# Fitting a minibinder to a catfish CTLA-2-beta-like protein

The surface covered by this binder included one face of a helix and a long, mostly looped stretch, where hydrophobic side chains lay among polar groups. It belongs to protein CTLA-2-beta-like isoform X1 from Clarias gariepinus.

Target sequence: MLLQMMASGKSTPLDSSLDASWKKWKTTYKKDYKTPAEEASRRAIWEENLKIIERHNQEYKKGLQTCELGMNQFGDMAPNEVGRGGLLESCGQ

The starting minibinder had 67 residues and met the target with three helices.

Starting sequence: SELSDEEKERIKLIIANYLVDFYKKNGNLEAVVTKAKKLLKRFGIPPDEEIIKQVLIYFAYFLKKSQ

Computed backbone of the complex, before any changes:
């Protein structure tokens, strides 16, 4: 038990009900992570992005016509990877 | 409930990624800005000039990576 908690010391547990959606997304965008650790890190980011989308869609309850927001090939990326502290480098080349 | 700064930042990134796909289909940068404003409003984020610029910075970054 203690070892399992230490081995899964990640701050946010993954939602296993999303496994099928994750596999479909990876297939759609040809994601091939080299290590289980990299895959777990990317899955966690992907879940955070998806949670934001799903929560706001539920709050509106206006219908599925507003489902245009979703995951593209960058759905596993977080804002800190875009170099927020160096905005001009990200946009200016 | 109220959006945290971190959630707002993720929303801007989510919008920017949608705008990459939107732009590739439409090819119209003016339409990208209009759509960005609409989506920001939908999430309860006022689409002032600073926030729109931040979304467009993310959009440009991801557009370049998508090519």
């Amino acid at each position: 038990m203690l070892l399992q908690m230490m081995a899964s010391g990640k701050s946010t547990p993954l939602d296993s009900s999303l496994d099928a959606s994750w596999k479909k997304w990876k297939t759609t965008y040809k994601k091939d992570y080299k290590t289980p650790a990299e895959e777990a890190s990317r899955r966690a980011i992907w879940e955070e992005n998806l949670k934001i989308i799903e929560r706001h869609n539920q709050e509106y309850k206006k219908g599925l016509q507003t489902c245009e927001l979703g995951m593209n090939q960058f759905g596993d990326m977080a804002p800190n990877e875009v170099g927020r502290g160096g905005l001009l480098e990200s946009c200016g080349q | 409930s109220e959006l945290s700064d971190e959630e707002k930042e993720r929303i801007k990134l989510i919008i920017a990624n949608y705008l990459v796909d939107f732009y590739k289909k439409n090819g119209n940068l003016e339409a990208v800005v209009t759509k960005a404003k609409k989506l920001l409003k939908r999430f309860g984020i006022p689409p002032d000039e600073e926030i729109i610029k931040q979304v467009l910075i993310y959009f440009a970054y991801f557009l370049k990576k998508s090519q």

Every gain, loss and unchanged result described here is a computational estimate, as is every structure; none was measured. A script made each variant from the best design so far, the current lead.

## 1. Position 18

Replacing Y to N at position 18 improved the modelled interface. On the binder's first helix, tyrosine had rested against target E68 and L69. Asparagine kept the L69 contact and hydrogen-bonded to the backbone of target G70, while binder N17 and D21 gained hydrogen bonds to target N72. A short polar side chain may suit this loop's available backbone better than a ring. This variant became the current lead.

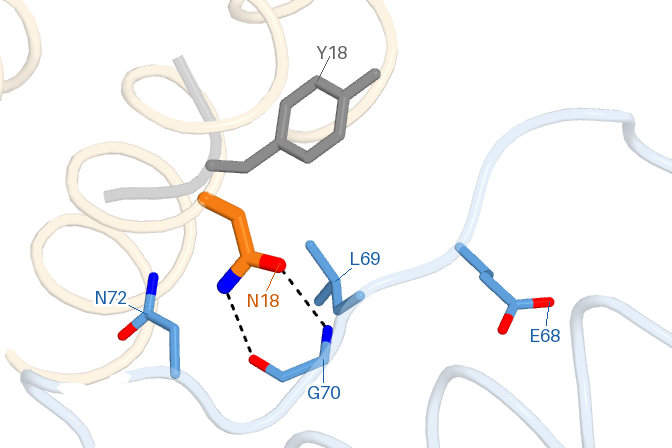
Y to N at position 18, with the old side chain gray, the new one orange, and target E68, L69, G70 and N72 blue. Only one of the repeated predictions is pictured each time, with dashes for its possible hydrogen bonds; the text goes by what most predictions agree on, which may be fewer bonds.

## 2. Positions 10 and 65

With R to N at position 10 and K to F at position 65, predicted binding was far weaker. Binder R10 had formed a salt bridge with target E48 and a hydrogen bond to N49, while binder K65 lay against target F74 and M77. The variant could not be placed reliably. Losing arginine's charge and reach is a plausible cause, but neither replacement was tested alone.

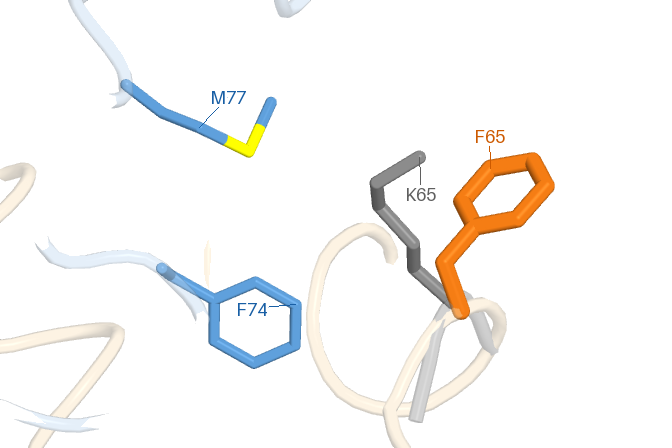
K to F at position 65, overlaid on the earlier pose beside target F74 and M77.

## 3. Positions 14 and 43

Combining I to E at position 14 with F to L at position 43 gave a much poorer predicted binder. Binder I14 had nestled against target N49, I52 and I53, and binder F43 against target I52, H56 and L69. No dependable arrangement emerged. A charge among hydrophobic neighbours, the loss of a ring, or both could have been responsible.

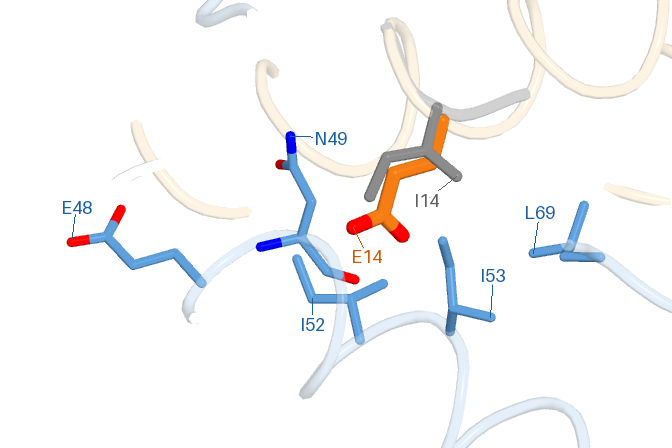
I to E at position 14, superimposed on the earlier pose near target N49, I52 and I53.

## 4. Position 18

N to P at position 18 was predicted to be severely damaging. Asparagine had touched target L69 and bonded to the G70 backbone; with proline, the binder's placement was uncertain. Proline cannot donate a hydrogen bond and tends to disrupt helices, either of which might explain this.

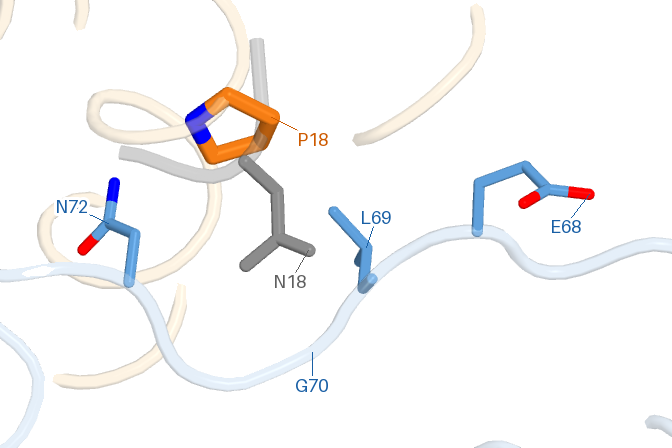
N to P at position 18, near target L69, G70 and N72.

## 5. Positions 13 and 39

The variant with L to I at position 13 and L to F at position 39 came out behind in the prediction. Binder residue 13 kept target P79 but traded A78 for V82. On the second helix, residue 39 added target C67 to its L69 contact. These contacts neither explained the decline nor singled out one replacement.

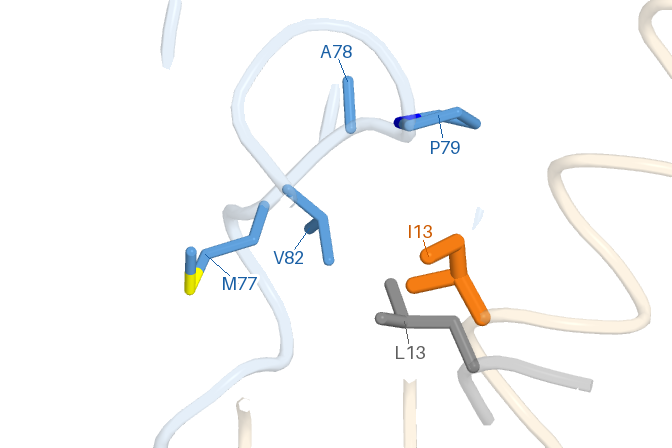
L to I at position 13, beside target A78, P79 and V82.

## 6. Position 38

K to E at position 38 was predicted to be tolerated, with no clear gain. Neither side chain on this second-helix site held a steady target contact, which may be why reversing the charge mattered little. The current lead kept lysine.

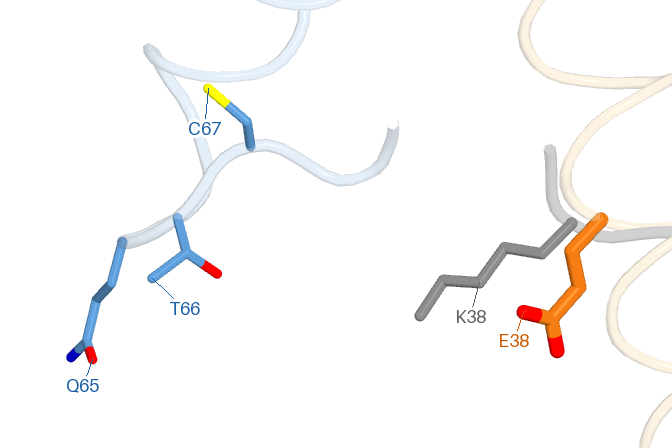
K to E at position 38, with target Q65, T66 and C67.

## 7. Positions 21 and 58

Predicted binding stayed about level after D to H at position 21 and Y to M at position 58. Histidine gave up aspartate's hydrogen bond to target N72. On the third helix, methionine preserved tyrosine's contact with target V82 and also reached R84. The effects may have been small or may have cancelled, and neither replacement was kept.

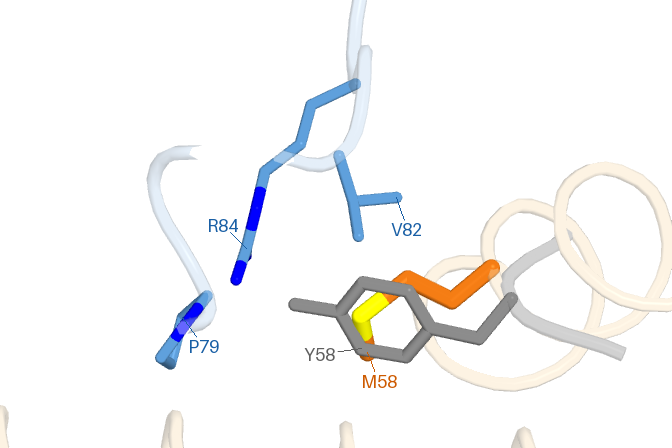
Y to M at position 58, near target P79, V82 and R84.

## 8. Position 17

The modelled interface deteriorated sharply with N to D at position 17. Binder N17 had hydrogen-bonded to target N72 and leaned on F74, whereas the variant found no convincing position. Aspartate is nearly the same shape but is charged and lacks the amide's hydrogen-bond donor, probably a poor match beside an aromatic ring.

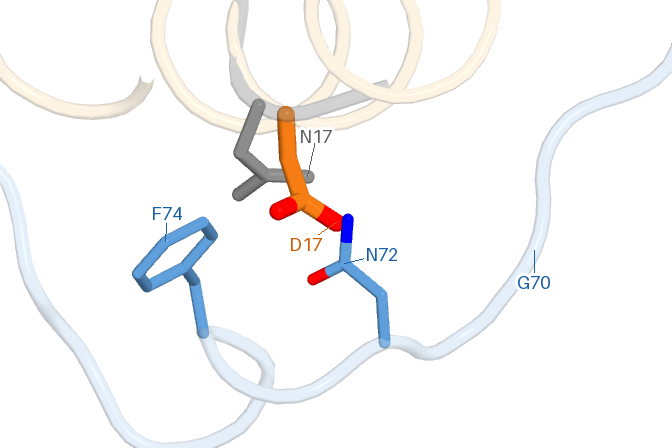
N to D at position 17, overlaid on the earlier pose with target G70, N72 and F74.

## 9. Position 43

F to V at position 43 weakened predicted binding. From the second helix, phenylalanine had spanned target I52, H56 and L69, but valine reached only H56. Despite gains elsewhere, including a salt bridge from binder E7 to target R55, the site appeared to need a side chain large enough to bridge the target's helix and loop.

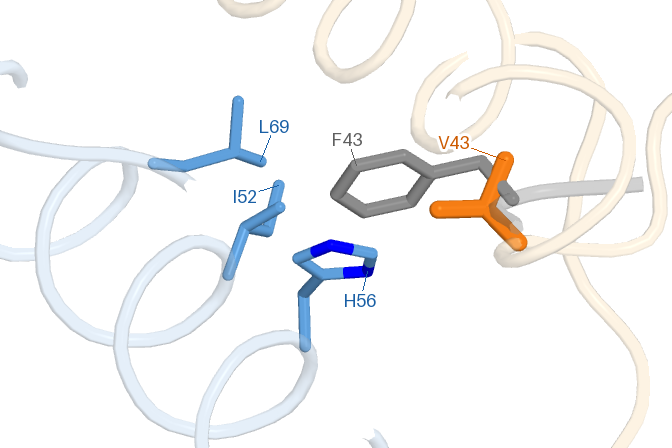
F to V at position 43, facing target I52, H56 and L69.

## 10. Position 10

R to K at position 10 left the variant far behind in the prediction. Arginine had paired with target E48, hydrogen-bonded to N49 and lain along I52. Lysine retained the charge, yet no trustworthy complex resulted. This suggests that arginine's broad, flat end, able to donate hydrogen bonds in several directions, mattered beyond charge alone.

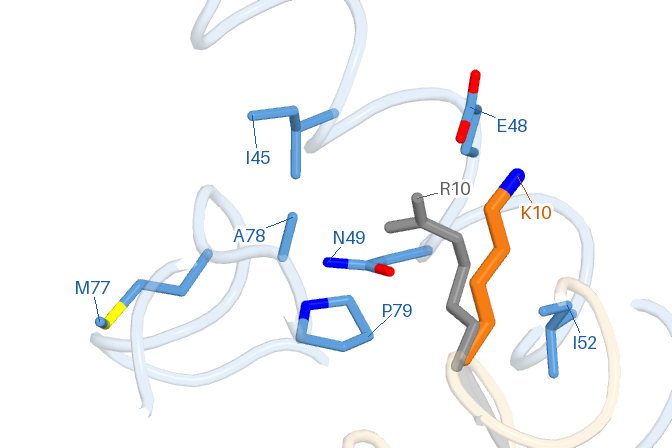
R to K at position 10, set onto the earlier pose near target E48, N49 and I52.

## 11. Position 57

I to Q at position 57 made little difference to predicted binding. Isoleucine, on the third helix, had only grazed target R84, while glutamine settled against it. That contact apparently added little, and the replacement was not carried forward.

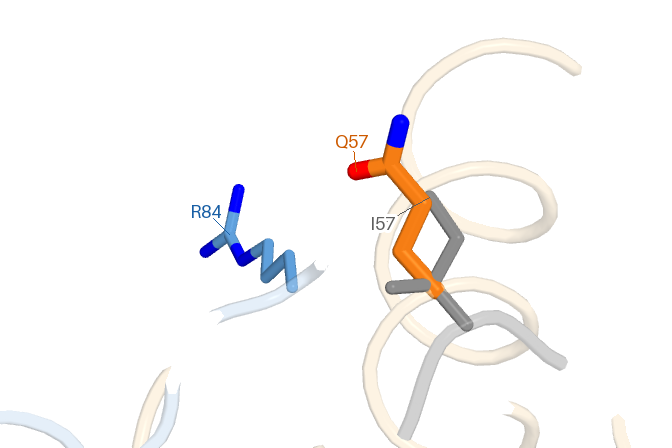
I to Q at position 57, beside target R84.

## 12. Position 6

After E to D at position 6, the modelled interface was essentially unchanged. Neither acidic side chain engaged the target consistently, so shortening it presumably cost nothing there. The current lead stood.

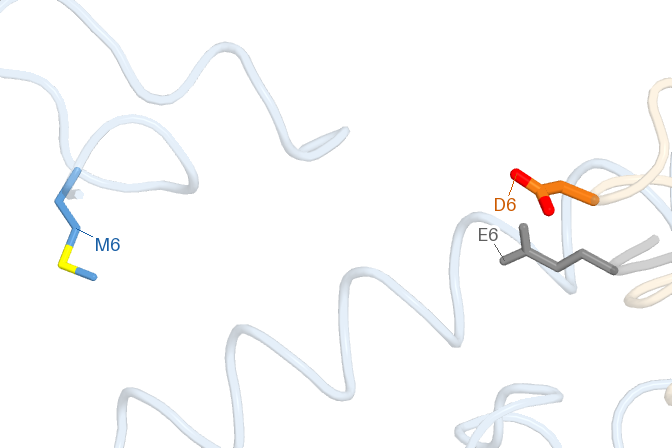
E to D at position 6, with target M6.

## 13. Position 42

R to D at position 42 produced a far better predicted binder. Arginine, on the second helix, had rested on target H56 and Y60. Aspartate kept H56 and engaged the adjoining target loop, hydrogen-bonding to both the side chain and backbone of T66 while its own backbone bonded to Q65. Binder L39 also reached target C67. A short hydrogen-bond acceptor probably let the loop sit closer. This variant, still carrying N18, became the current lead.

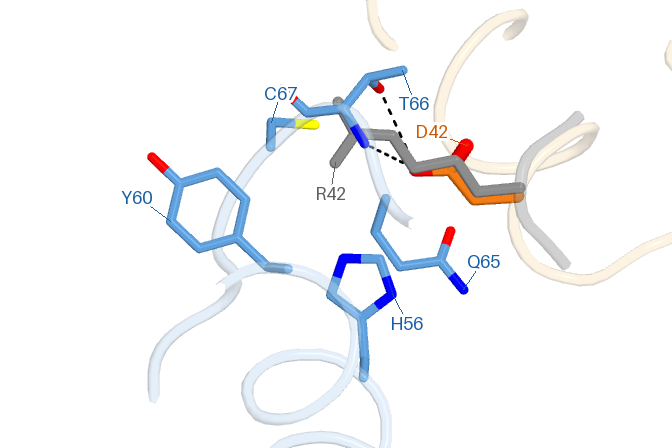
R to D at position 42, among target H56, Y60, Q65, T66 and C67.

## 14. Position 13

Predicted binding was weaker with L to W at position 13. Leucine had touched target A78, P79 and V82. Tryptophan kept those, added M77 and E81, and hydrogen-bonded to the M77 backbone, while binder S66 lost contact with target F74. The bulky ring may have disturbed neighbouring packing, though the contacts offered no clear explanation.

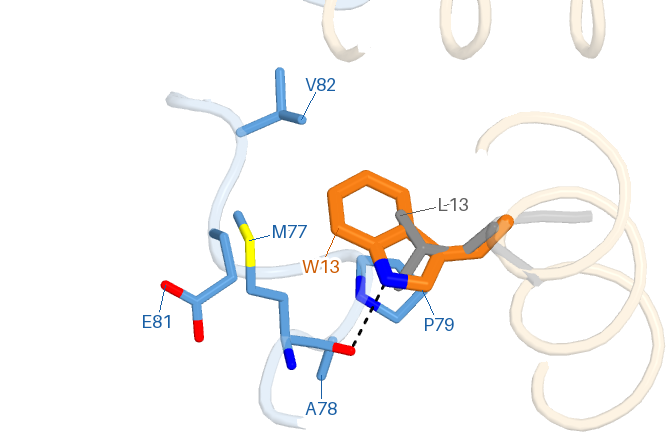
L to W at position 13, against target M77, A78, P79, E81 and V82.

## 15. Position 62

F to Y at position 62 was predicted to be highly damaging. Both rings met target F74, M77 and V82 from the third helix, but other contacts disappeared, including binder L13 with target V82 and binder K65 with target M77. The added hydroxyl was probably hard to accommodate in this hydrophobic patch.

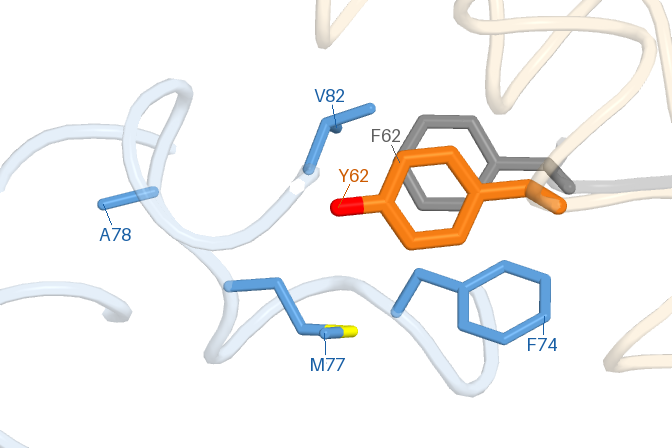
F to Y at position 62, beside target F74, M77 and V82.

## 16. Positions 17 and 62

Together, N to M at position 17 and F to M at position 62 came out ahead in the prediction. Binder M17 retained the backbone hydrogen bond to target N72 and the F74 contact, and now also lay against N72. Binder M62 kept target F74 and M77 but released V82. Nearby, binder V20 gained target F74. Flexible, nonpolar methionines may have fitted well around that ring, although their separate contributions are unknown. Both entered the current lead.

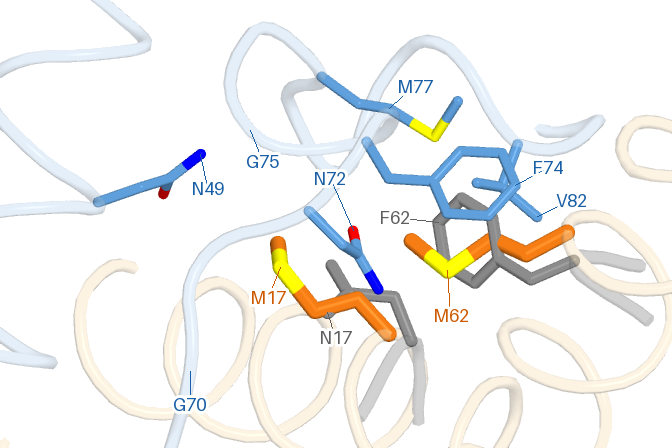
N to M at position 17 and F to M at position 62, around target N72, F74, M77 and V82.

## 17. Position 58

Y to M at position 58, this time alone, yielded a comparable predicted binder. Tyrosine had touched target P79 and V82; methionine kept only V82. Surrounding contacts came and went, suggesting that this site did not depend on a ring. Tyrosine stayed.

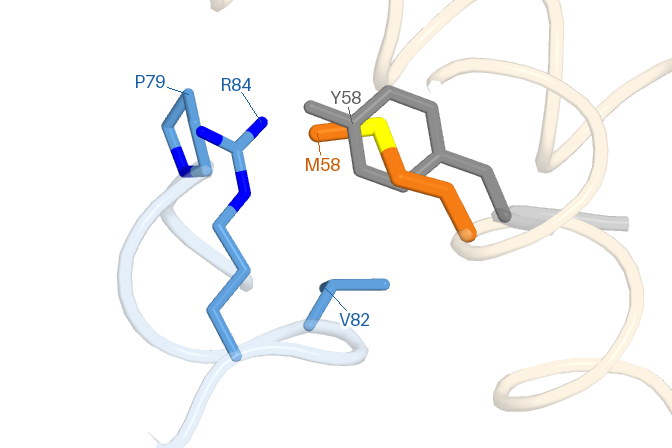
Y to M at position 58, with target P79, V82 and R84.

## What this target wants from a binder

The best design overall was variant 16, a far better predicted binder than the start. It carried N to M at position 17, Y to N at position 18, R to D at position 42 and F to M at position 62, and its interface was modelled with confidence.

Final sequence: SELSDEEKERIKLIIAMNLVDFYKKNGNLEAVVTKAKKLLKDFGIPPDEEIIKQVLIYFAYMLKKSQ

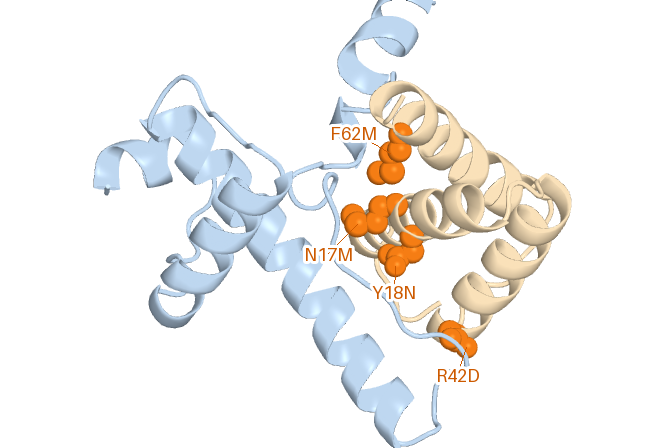
The whole final complex, with the target pale blue, the binder pale orange, and side chains that differ from the start as orange spheres.

Along the target's loop, the predictions favored short hydrogen-bonding side chains: binder D42 for target Q65 to C67, and binder N18 for the backbone of target G70. Against the helix, they favored arginine at position 10, facing target E48 and N49, and a large hydrophobic side chain such as phenylalanine at position 43. Binder I14 also covered this helix, though it was never varied alone. The target patch around F74, M77 and P79 was best served by nonpolar residues of moderate size: leucine at position 13 and the methionine pair at 17 and 62.

Binder positions 6, 38, 57 and 58 accepted the replacements tried. The predictions argued against proline at 18, tryptophan at 13 and valine at 43. They also strongly disfavored three seemingly conservative choices: lysine at 10, aspartate at 17 and tyrosine at 62.